Nanobody mutations against a secreted alpha-galactosidase

The site posed a problem of mixed chemistry. Strands offered backbone hydrogen bonds and aliphatic side chains, while nearby glycine-rich loops set aromatic rings among aspartates. A binder had to cover the nonpolar patches without leaving polar groups buried and unpaired.

The target was a secreted alpha-galactosidase from Burkholderiaceae, possibly a single domain of it: MSSCGACSGGQDVGYVGNGDGTSNGTLTINGISVAADGTYSVAIAYVNGDSAPRSAQLSFDGAAPVSVSFPSTGGWGNVSTLTVTGAFRQGSANTLKFANPTGWAPDIDGIGAPAKQ

The starting binder was a 123-residue nanobody: QVQLVESGGGLVQAGGSLRLSCAASGFISDYKLMGWYRQAPGKEREFVAAINRKGNMEYYADSVKGRFTISRDNAKNTVYLQMNSLKPEDTAVYYCAVAERRLGGGRFRPLYWGQGTQVTVSS

No experimental measurements were involved, and all structures and binding effects were computed. Numbering runs sequentially along each chain, not by an antibody scheme. Every mutation was in the binder, and each variant was compared with the parent, the leading design at that point.

(1) In the Tyr59→His variant, the bond with the target was predicted to be far weaker than in the parent. In CDR2, Tyr59 had rested against target Val16 and Leu27, whereas the variant could not be placed reliably. The smaller, more polar imidazole probably covered this aliphatic patch poorly. The starting design remained the parent.

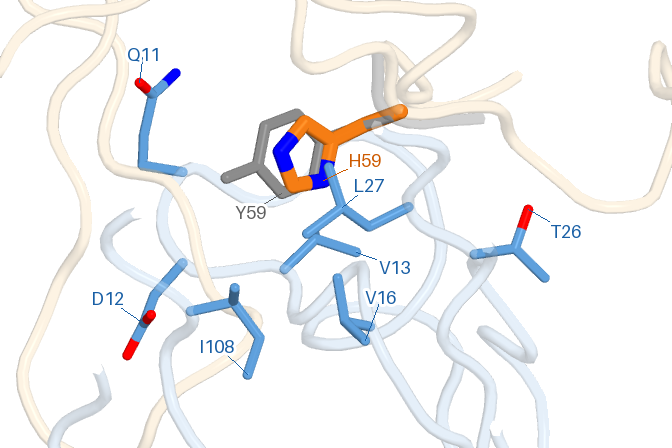
Tyr59→His near target Val16 and Leu27, with the old side chain gray, the new one orange and target residues blue. Here and below, any dashes link polar atoms that lie close in one sampled model; the text goes by what most predictions agree on, which may be fewer bonds.

(2) The complex formed with Arg102→Leu and Arg107→Leu, both in CDR3, was likely about as tight as the parent's. Leu102 reached target Asp12, where arginine had made no stable contact, and Leu107 kept target Tyr15 while adding Asp12. As the binder moved, its Gly104 gained a backbone hydrogen bond to target Asp107, but its Lys65 lost one to target Asn24. Gains and losses may have cancelled, and neither mutation was kept.

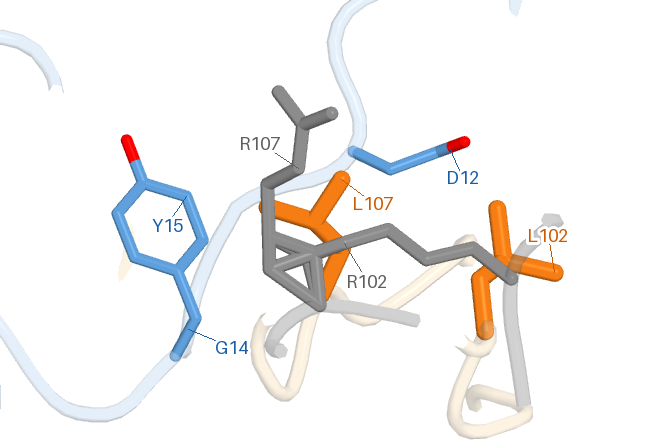
Arg102→Leu and Arg107→Leu beside target Asp12, Gly14 and Tyr15.

(3) With Asp30→Thr in CDR1 and Arg102→Tyr in CDR3, the binder appeared to bind less tightly in the model. Position 30 had no lasting target contact in either form, and Tyr102 only grazed target Asp107. The binder shifted, bringing its Arg107 against target Asp12. These contacts did not explain the decline, and the pair was dropped.

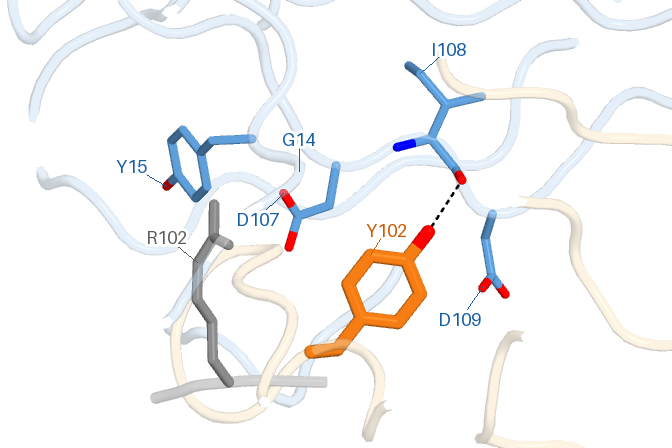
Arg102→Tyr near target Tyr15, Asp107 and Asp109.

(4) For the Glu100→Gln, Gly105→Arg variant, predicted binding improved. Neither residue at CDR3 position 100 engaged the target. Gly105 had only brushed target Trp76 and Asp107, whereas arginine lay against Trp76, and binder Arg107 reached target Asp12 in the altered placement. Arginine pairs well with an indole ring, and the higher net charge may have suited the acidic surface, but neither mutation was isolated. This variant became the parent.

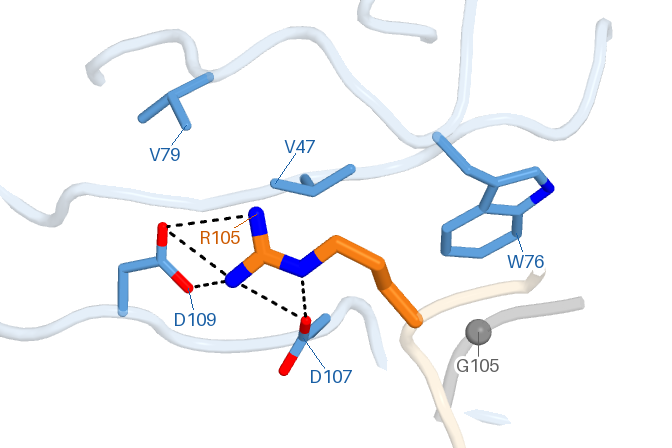
Gly105→Arg beside target Trp76, Asp107 and Asp109.

(5) Modelled engagement of the target by the variant bearing Gly55→Asp, Asn56→Tyr, Gly104→Arg and Gly106→Glu waned sharply. No dependable complex emerged. In the parent, CDR2 Gly55 and Asn56 had hydrogen-bonded through their backbones to target Asn30, and both CDR3 glycines had skimmed target Trp76. Replacing three glycines may have crowded the interface or strained the loops. The set was discarded.

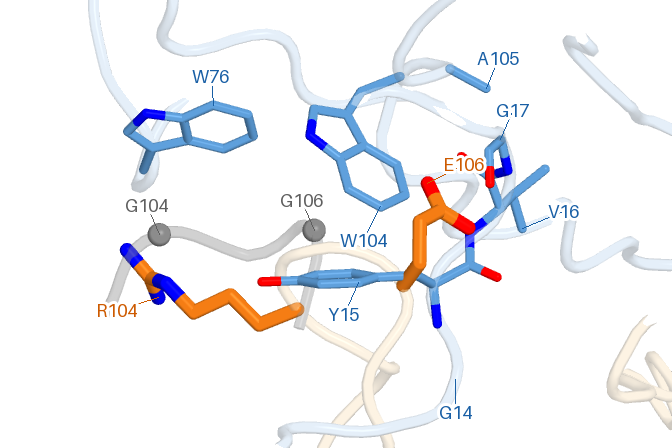
Gly104→Arg and Gly106→Glu, laid onto the parent's pose, near target Tyr15, Trp76 and Trp104.

(6) For Arg101→Ala, the computed verdict was much weaker binding than the parent's. CDR3 Arg101 had formed a salt bridge with target Asp107 in the starting design, but had no persistent contact in this parent, and alanine made none either. The binder moved, and its Phe108 gained target Tyr15 but lost a backbone hydrogen bond with target Val13. The cost was therefore probably indirect. The parent was retained.

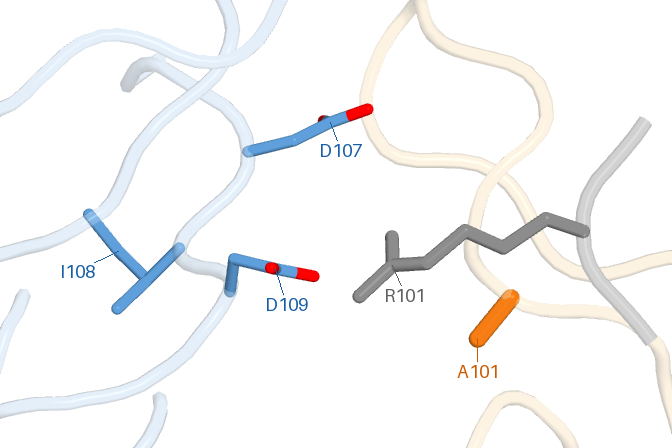
Arg101→Ala near target Asp107, Ile108 and Asp109.

(7) In the Asn56→Val variant, the predicted bond with the target was far weaker than in the parent. The backbone hydrogen bond to target Asn30 survived, and the repositioned binder even added one from its Gly104 to target Asp107, so the contacts left the loss unexplained. Branched valine may have tolerated the CDR2 turn less well than asparagine, which was kept.

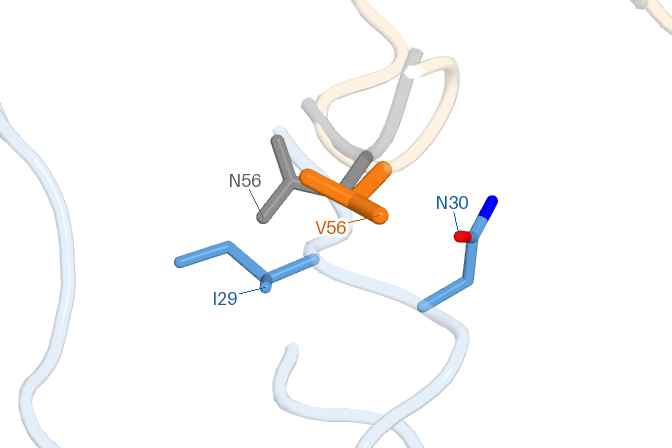
Asn56→Val beside target Ile29 and Asn30.

(8) The complex formed with Asp30→Ser, Tyr31→Asp, Arg101→Ala and Leu103→Pro was likely tighter than the parent's. Positions 30, 31 and 101 made no regular contact before or after, while Pro103 lightly met target Trp76 and Asp107, which leucine had not. The binder resettled: its Arg105 left target Trp76, and its Gly104 backbone hydrogen-bonded to target Arg54 and Asp107. Proline may have shaped CDR3 favorably, though credit could not be assigned. All four mutations were carried forward, including the alanine that had fared badly alone.

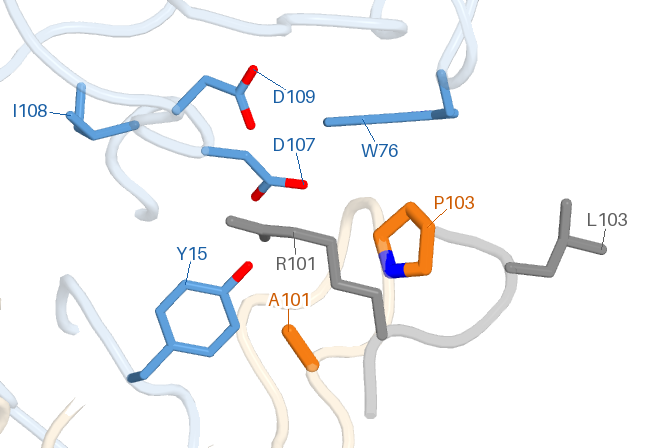
Arg101→Ala and Leu103→Pro near target Tyr15, Trp76 and Asp107.

(9) With Arg107→Lys, the binder appeared to bind more tightly in the model. Arginine had leaned on target Asp12, whereas lysine only grazed target Tyr15, and binder Pro103 now lay against Asp12. The slimmer side chain perhaps made room for CDR3 to settle, since it formed no strong contact itself. This variant became the parent.

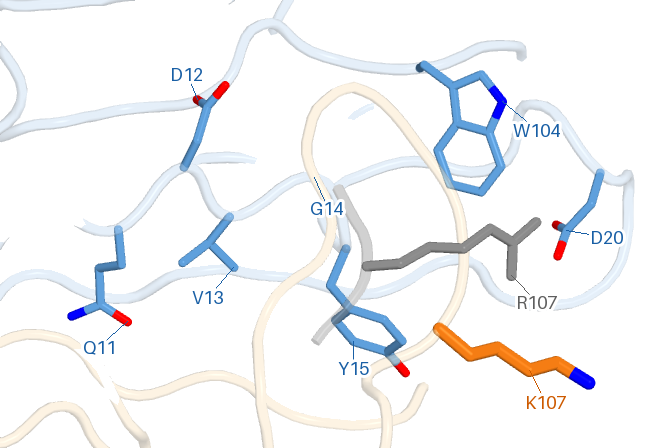
Arg107→Lys near target Asp12, Tyr15 and Asp20.

(10) For the Ser30→Arg, Gly55→Leu variant, predicted binding deteriorated greatly. Position 30 exchanged a faint contact with target Gly9 for one with target Gln11. Leu55 met target Ala6 but lacked glycine's backbone hydrogen bond to target Asn30, while binder Met57 gained target Ile108. As with variant 5, the CDR2 turn may have needed glycine, although neither variant isolated it. Both mutations were dropped.

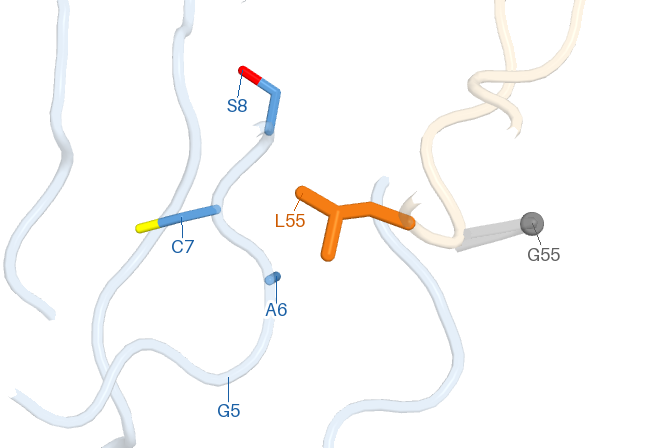
Gly55→Leu near target Gly5, Ala6 and Cys7, with the parent laid onto the variant's pose.

(11) Modelled engagement of the target by the Arg105→Gly variant intensified. Arginine had by now come to rest on target Trp104, and the restored glycine only skimmed target Gly14, Trp104 and Asp107. Binder Lys107, however, gained a salt bridge with target Asp20 and hydrogen bonds to target Thr22 and Ser23. Arginine had been part of an earlier gain, but in this remodelled loop its removal apparently let the lysine reach a polar niche. Gly105 was carried forward.

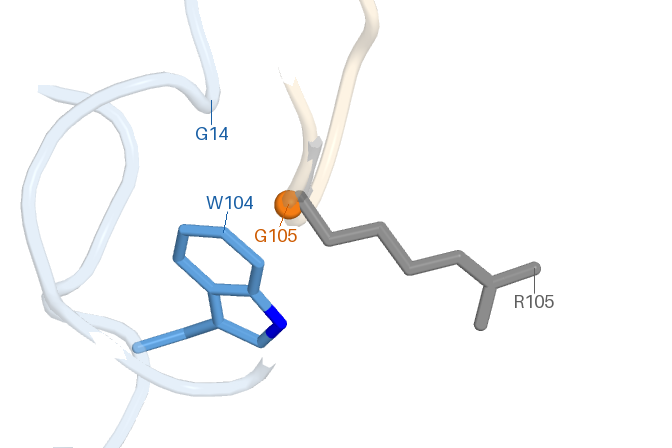
Arg105→Gly beside target Gly14 and Trp104.

(12) For Ala101→Arg, Arg102→Leu, Lys107→Arg and Pro110→Gly together, the computed verdict was much weaker binding. In a shifted complex, Arg101 traded alanine's contact with target Val13 for a salt bridge to target Asp109 and a hydrogen bond to the target Ile108 backbone. Leu102 lost arginine's contact with target Met1 and its backbone bond with target Gly14. Arg107 left the polar niche for target Asp12 and Tyr15, and Gly110 made only glancing contacts. The new bridge seemingly could not repay these losses, and the parent stood.

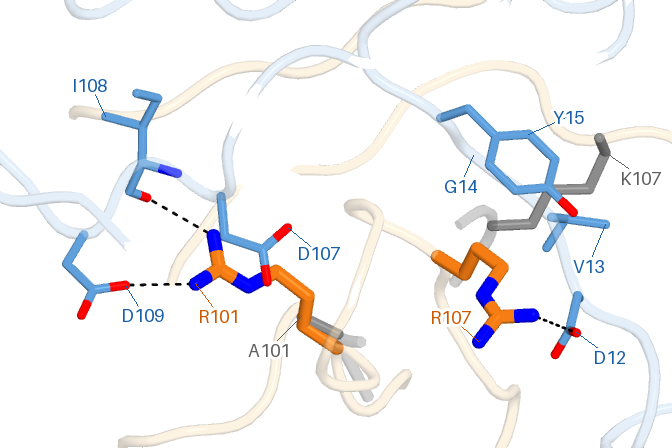
Lys107→Arg and Ala101→Arg near target Asp12, Tyr15 and Asp109, with the parent laid onto the variant's pose.

(13) In the Ala101→Arg variant, the bond with the target was predicted to be far weaker than in the parent. Alanine had fitted against target Val13, while arginine found no consistent partner. Binder Tyr59 also lost target Tyr15, and binder Lys107 lost its hydrogen bonds to target Thr22 and Ser23. Set against variant 6, this suggested that the preference at 101 depended on context, with the remodelled loop favoring a small residue. Alanine stayed.

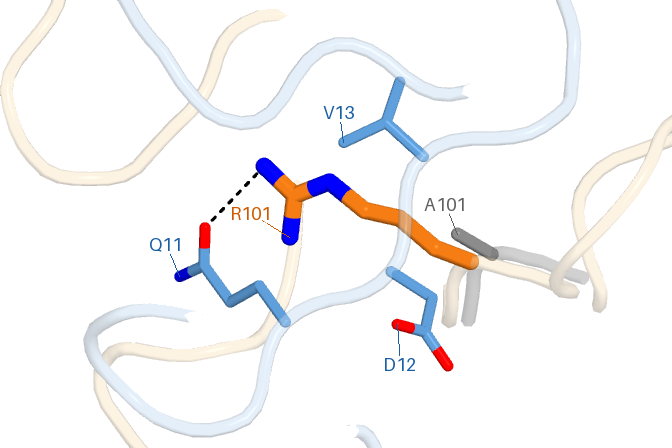
Ala101→Arg beside target Gln11, Asp12 and Val13.

(14) The complex formed with Met57→Thr and Lys107→Ser was likely far looser than the parent's. The variant had no well-defined placement. CDR2 Met57 had spanned target Leu27, Ile29 and Asp109, and Lys107 had reached target Asp20, Thr22 and Ser23. Both replacements were probably too short, and serine carried no charge for the salt bridge. Their separate costs were unknown, and neither was kept.

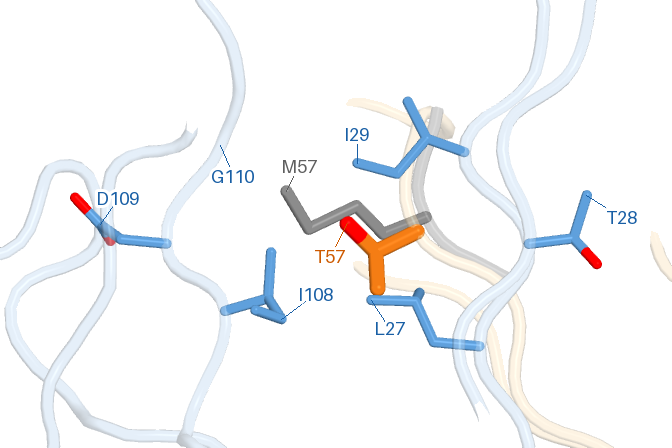
Met57→Thr, laid onto the parent's pose, near target Leu27, Ile29 and Asp109.

(15) With Glu58→Leu and Gly104→Asn, the binder appeared to bind far less tightly, and the model gave no trustworthy arrangement. CDR2 Glu58 had paired its backbone with target Thr28 and hydrogen-bonded to target Asn30, and leucine's side chain could offer no such polar bond. Asparagine may also have disturbed the backbone geometry through which Gly104 reached target Arg54 and Asp107. The parent was unchanged.

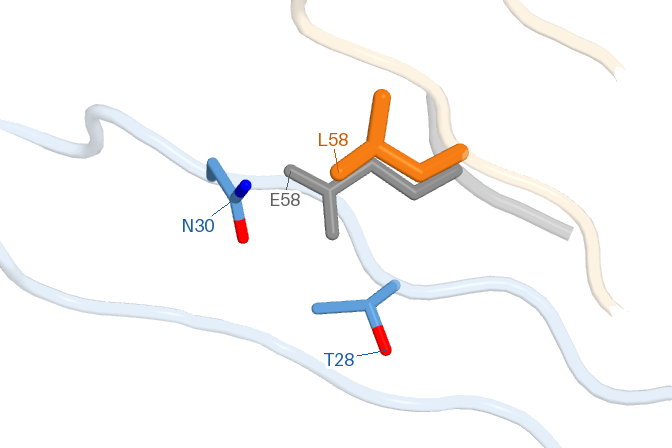
Glu58→Leu beside target Thr28 and Asn30.

(16) For the Ala101→Arg, Pro103→Leu variant, predicted binding deteriorated steeply. Arg101 left target Val13 and formed salt bridges with target Asp107 and Asp109, while Leu103 lost proline's contact with target Asp12. The displacement also reached CDR2, where binder Met57, Glu58 and Tyr59 lost packing against target Ile29, Asn30 and Val13, respectively. Charge pairing apparently did not make up for the altered fit. Both reversions were discarded.

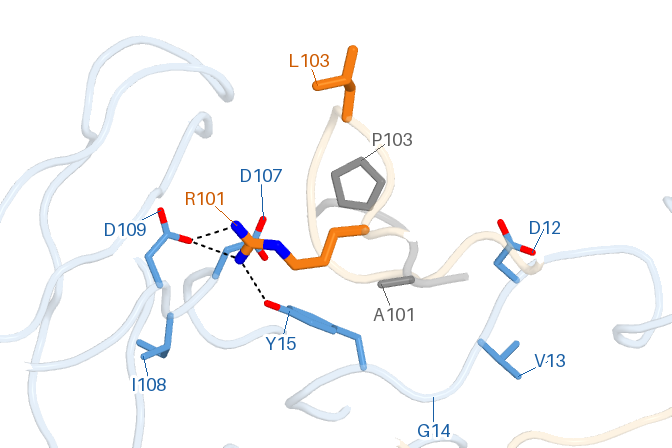
Ala101→Arg and Pro103→Leu near target Asp12, Val13, Asp107 and Asp109.

(17) Modelled engagement of the target by the Phe108→Met variant was essentially unchanged. In CDR3, phenylalanine had covered target Val13 and Tyr15. Methionine kept only Tyr15, while binder Pro103 gained target Trp76. A flexible hydrophobic chain thus seemed an adequate substitute for the ring, but with no advantage, Phe108 remained.

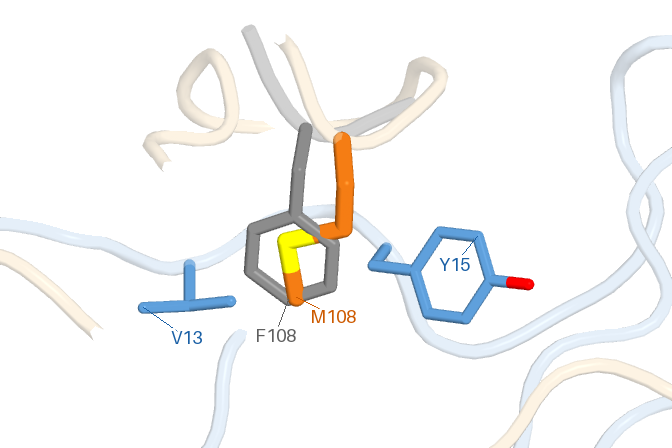
Phe108→Met beside target Val13 and Tyr15.

(18) For Met57→Tyr, Arg102→Gly, Gly106→Phe and Phe108→Leu together, the computed verdict was much weaker binding. No credible binding geometry was found. Arg102 and Gly106 had both made backbone hydrogen bonds with target Gly14, flanked by the hydrophobic contacts of Met57 and Phe108. A ring at 106 may have blocked that close approach, though any of the four could have contributed. None was kept.

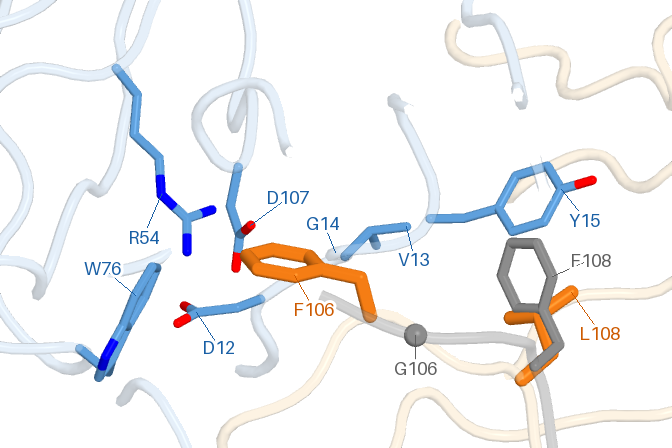
Gly106→Phe and Phe108→Leu, laid onto the parent's pose, near target Val13, Gly14 and Tyr15.

(19) In the variant bearing Ala101→Ile, Arg102→Leu, Pro103→Ser and Phe108→Tyr, the predicted bond with the target was far weaker than in the parent. Ile101 and Leu102 lost the contacts with target Val13, Met1 and Gly14. Ser103 moved from target Asp12 to Trp76, and Tyr108 kept target Val13 but exchanged Tyr15 for Gly14. Binder Met57 and Tyr59 also lost target Ile29 and Val13, respectively, suggesting that reshaping CDR3 had unseated the wider interface. The parent was retained.

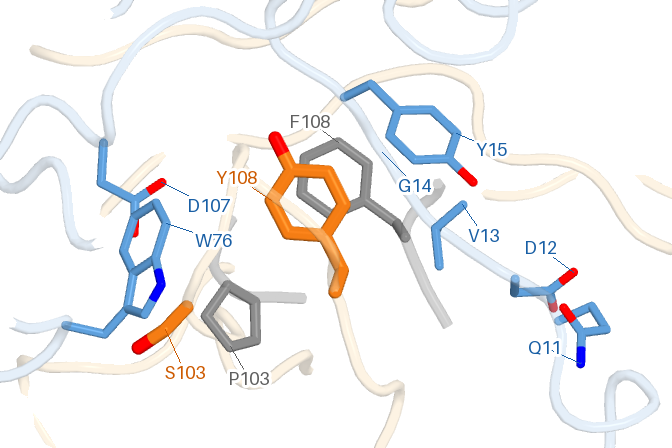
Phe108→Tyr and Pro103→Ser near target Asp12, Val13, Tyr15 and Trp76.

Variant 11 was the best design overall, with a confidently modelled interface and far better predicted binding than the start. It carried Asp30→Ser, Tyr31→Asp, Glu100→Gln, Arg101→Ala, Leu103→Pro and Arg107→Lys.

Its sequence was: QVQLVESGGGLVQAGGSLRLSCAASGFISSDKLMGWYRQAPGKEREFVAAINRKGNMEYYADSVKGRFTISRDNAKNTVYLQMNSLKPEDTAVYYCAVAQARPGGGKFRPLYWGQGTQVTVSS

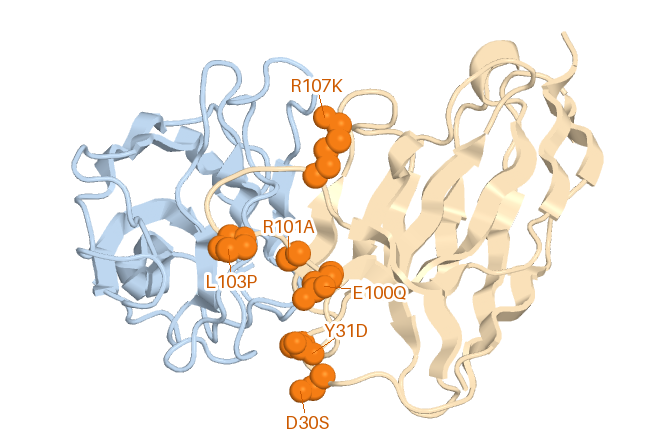
The whole final complex, with the target pale blue, the binder pale orange and side chains that differ from the start as orange spheres.

Along the target strand from Thr26 to Asn30, the predictions favored backbone hydrogen bonds from binder Gly55, Asn56, Glu58 and Tyr60. Beside these, they favored a long nonpolar Met57 over target Leu27 and Ile29, and a large aromatic Tyr59 over target Val13, Tyr15, Val16 and Leu27.

In CDR3, they favored a small Ala101 against target Val13, Pro103 against target Asp12, and glycines at 104 to 106. In that arrangement the backbones of binder Arg102 and Gly106 bonded to target Gly14, and that of Gly104 to target Arg54 and Asp107. Lysine at 107 suited the niche formed by target Asp20, Thr22 and Ser23, and either phenylalanine or methionine at 108 served against target Tyr15.

The predictions disfavored histidine at 59, valine at 56 and, once CDR3 had been remodelled, arginine at 101 or 105. Replacing the glycines at 55, 104 and 106 also fared poorly, though only in combination with other mutations. Overall, they favored a close backbone fit over extra salt bridges to target Asp107 and Asp109 that came with a displaced binder.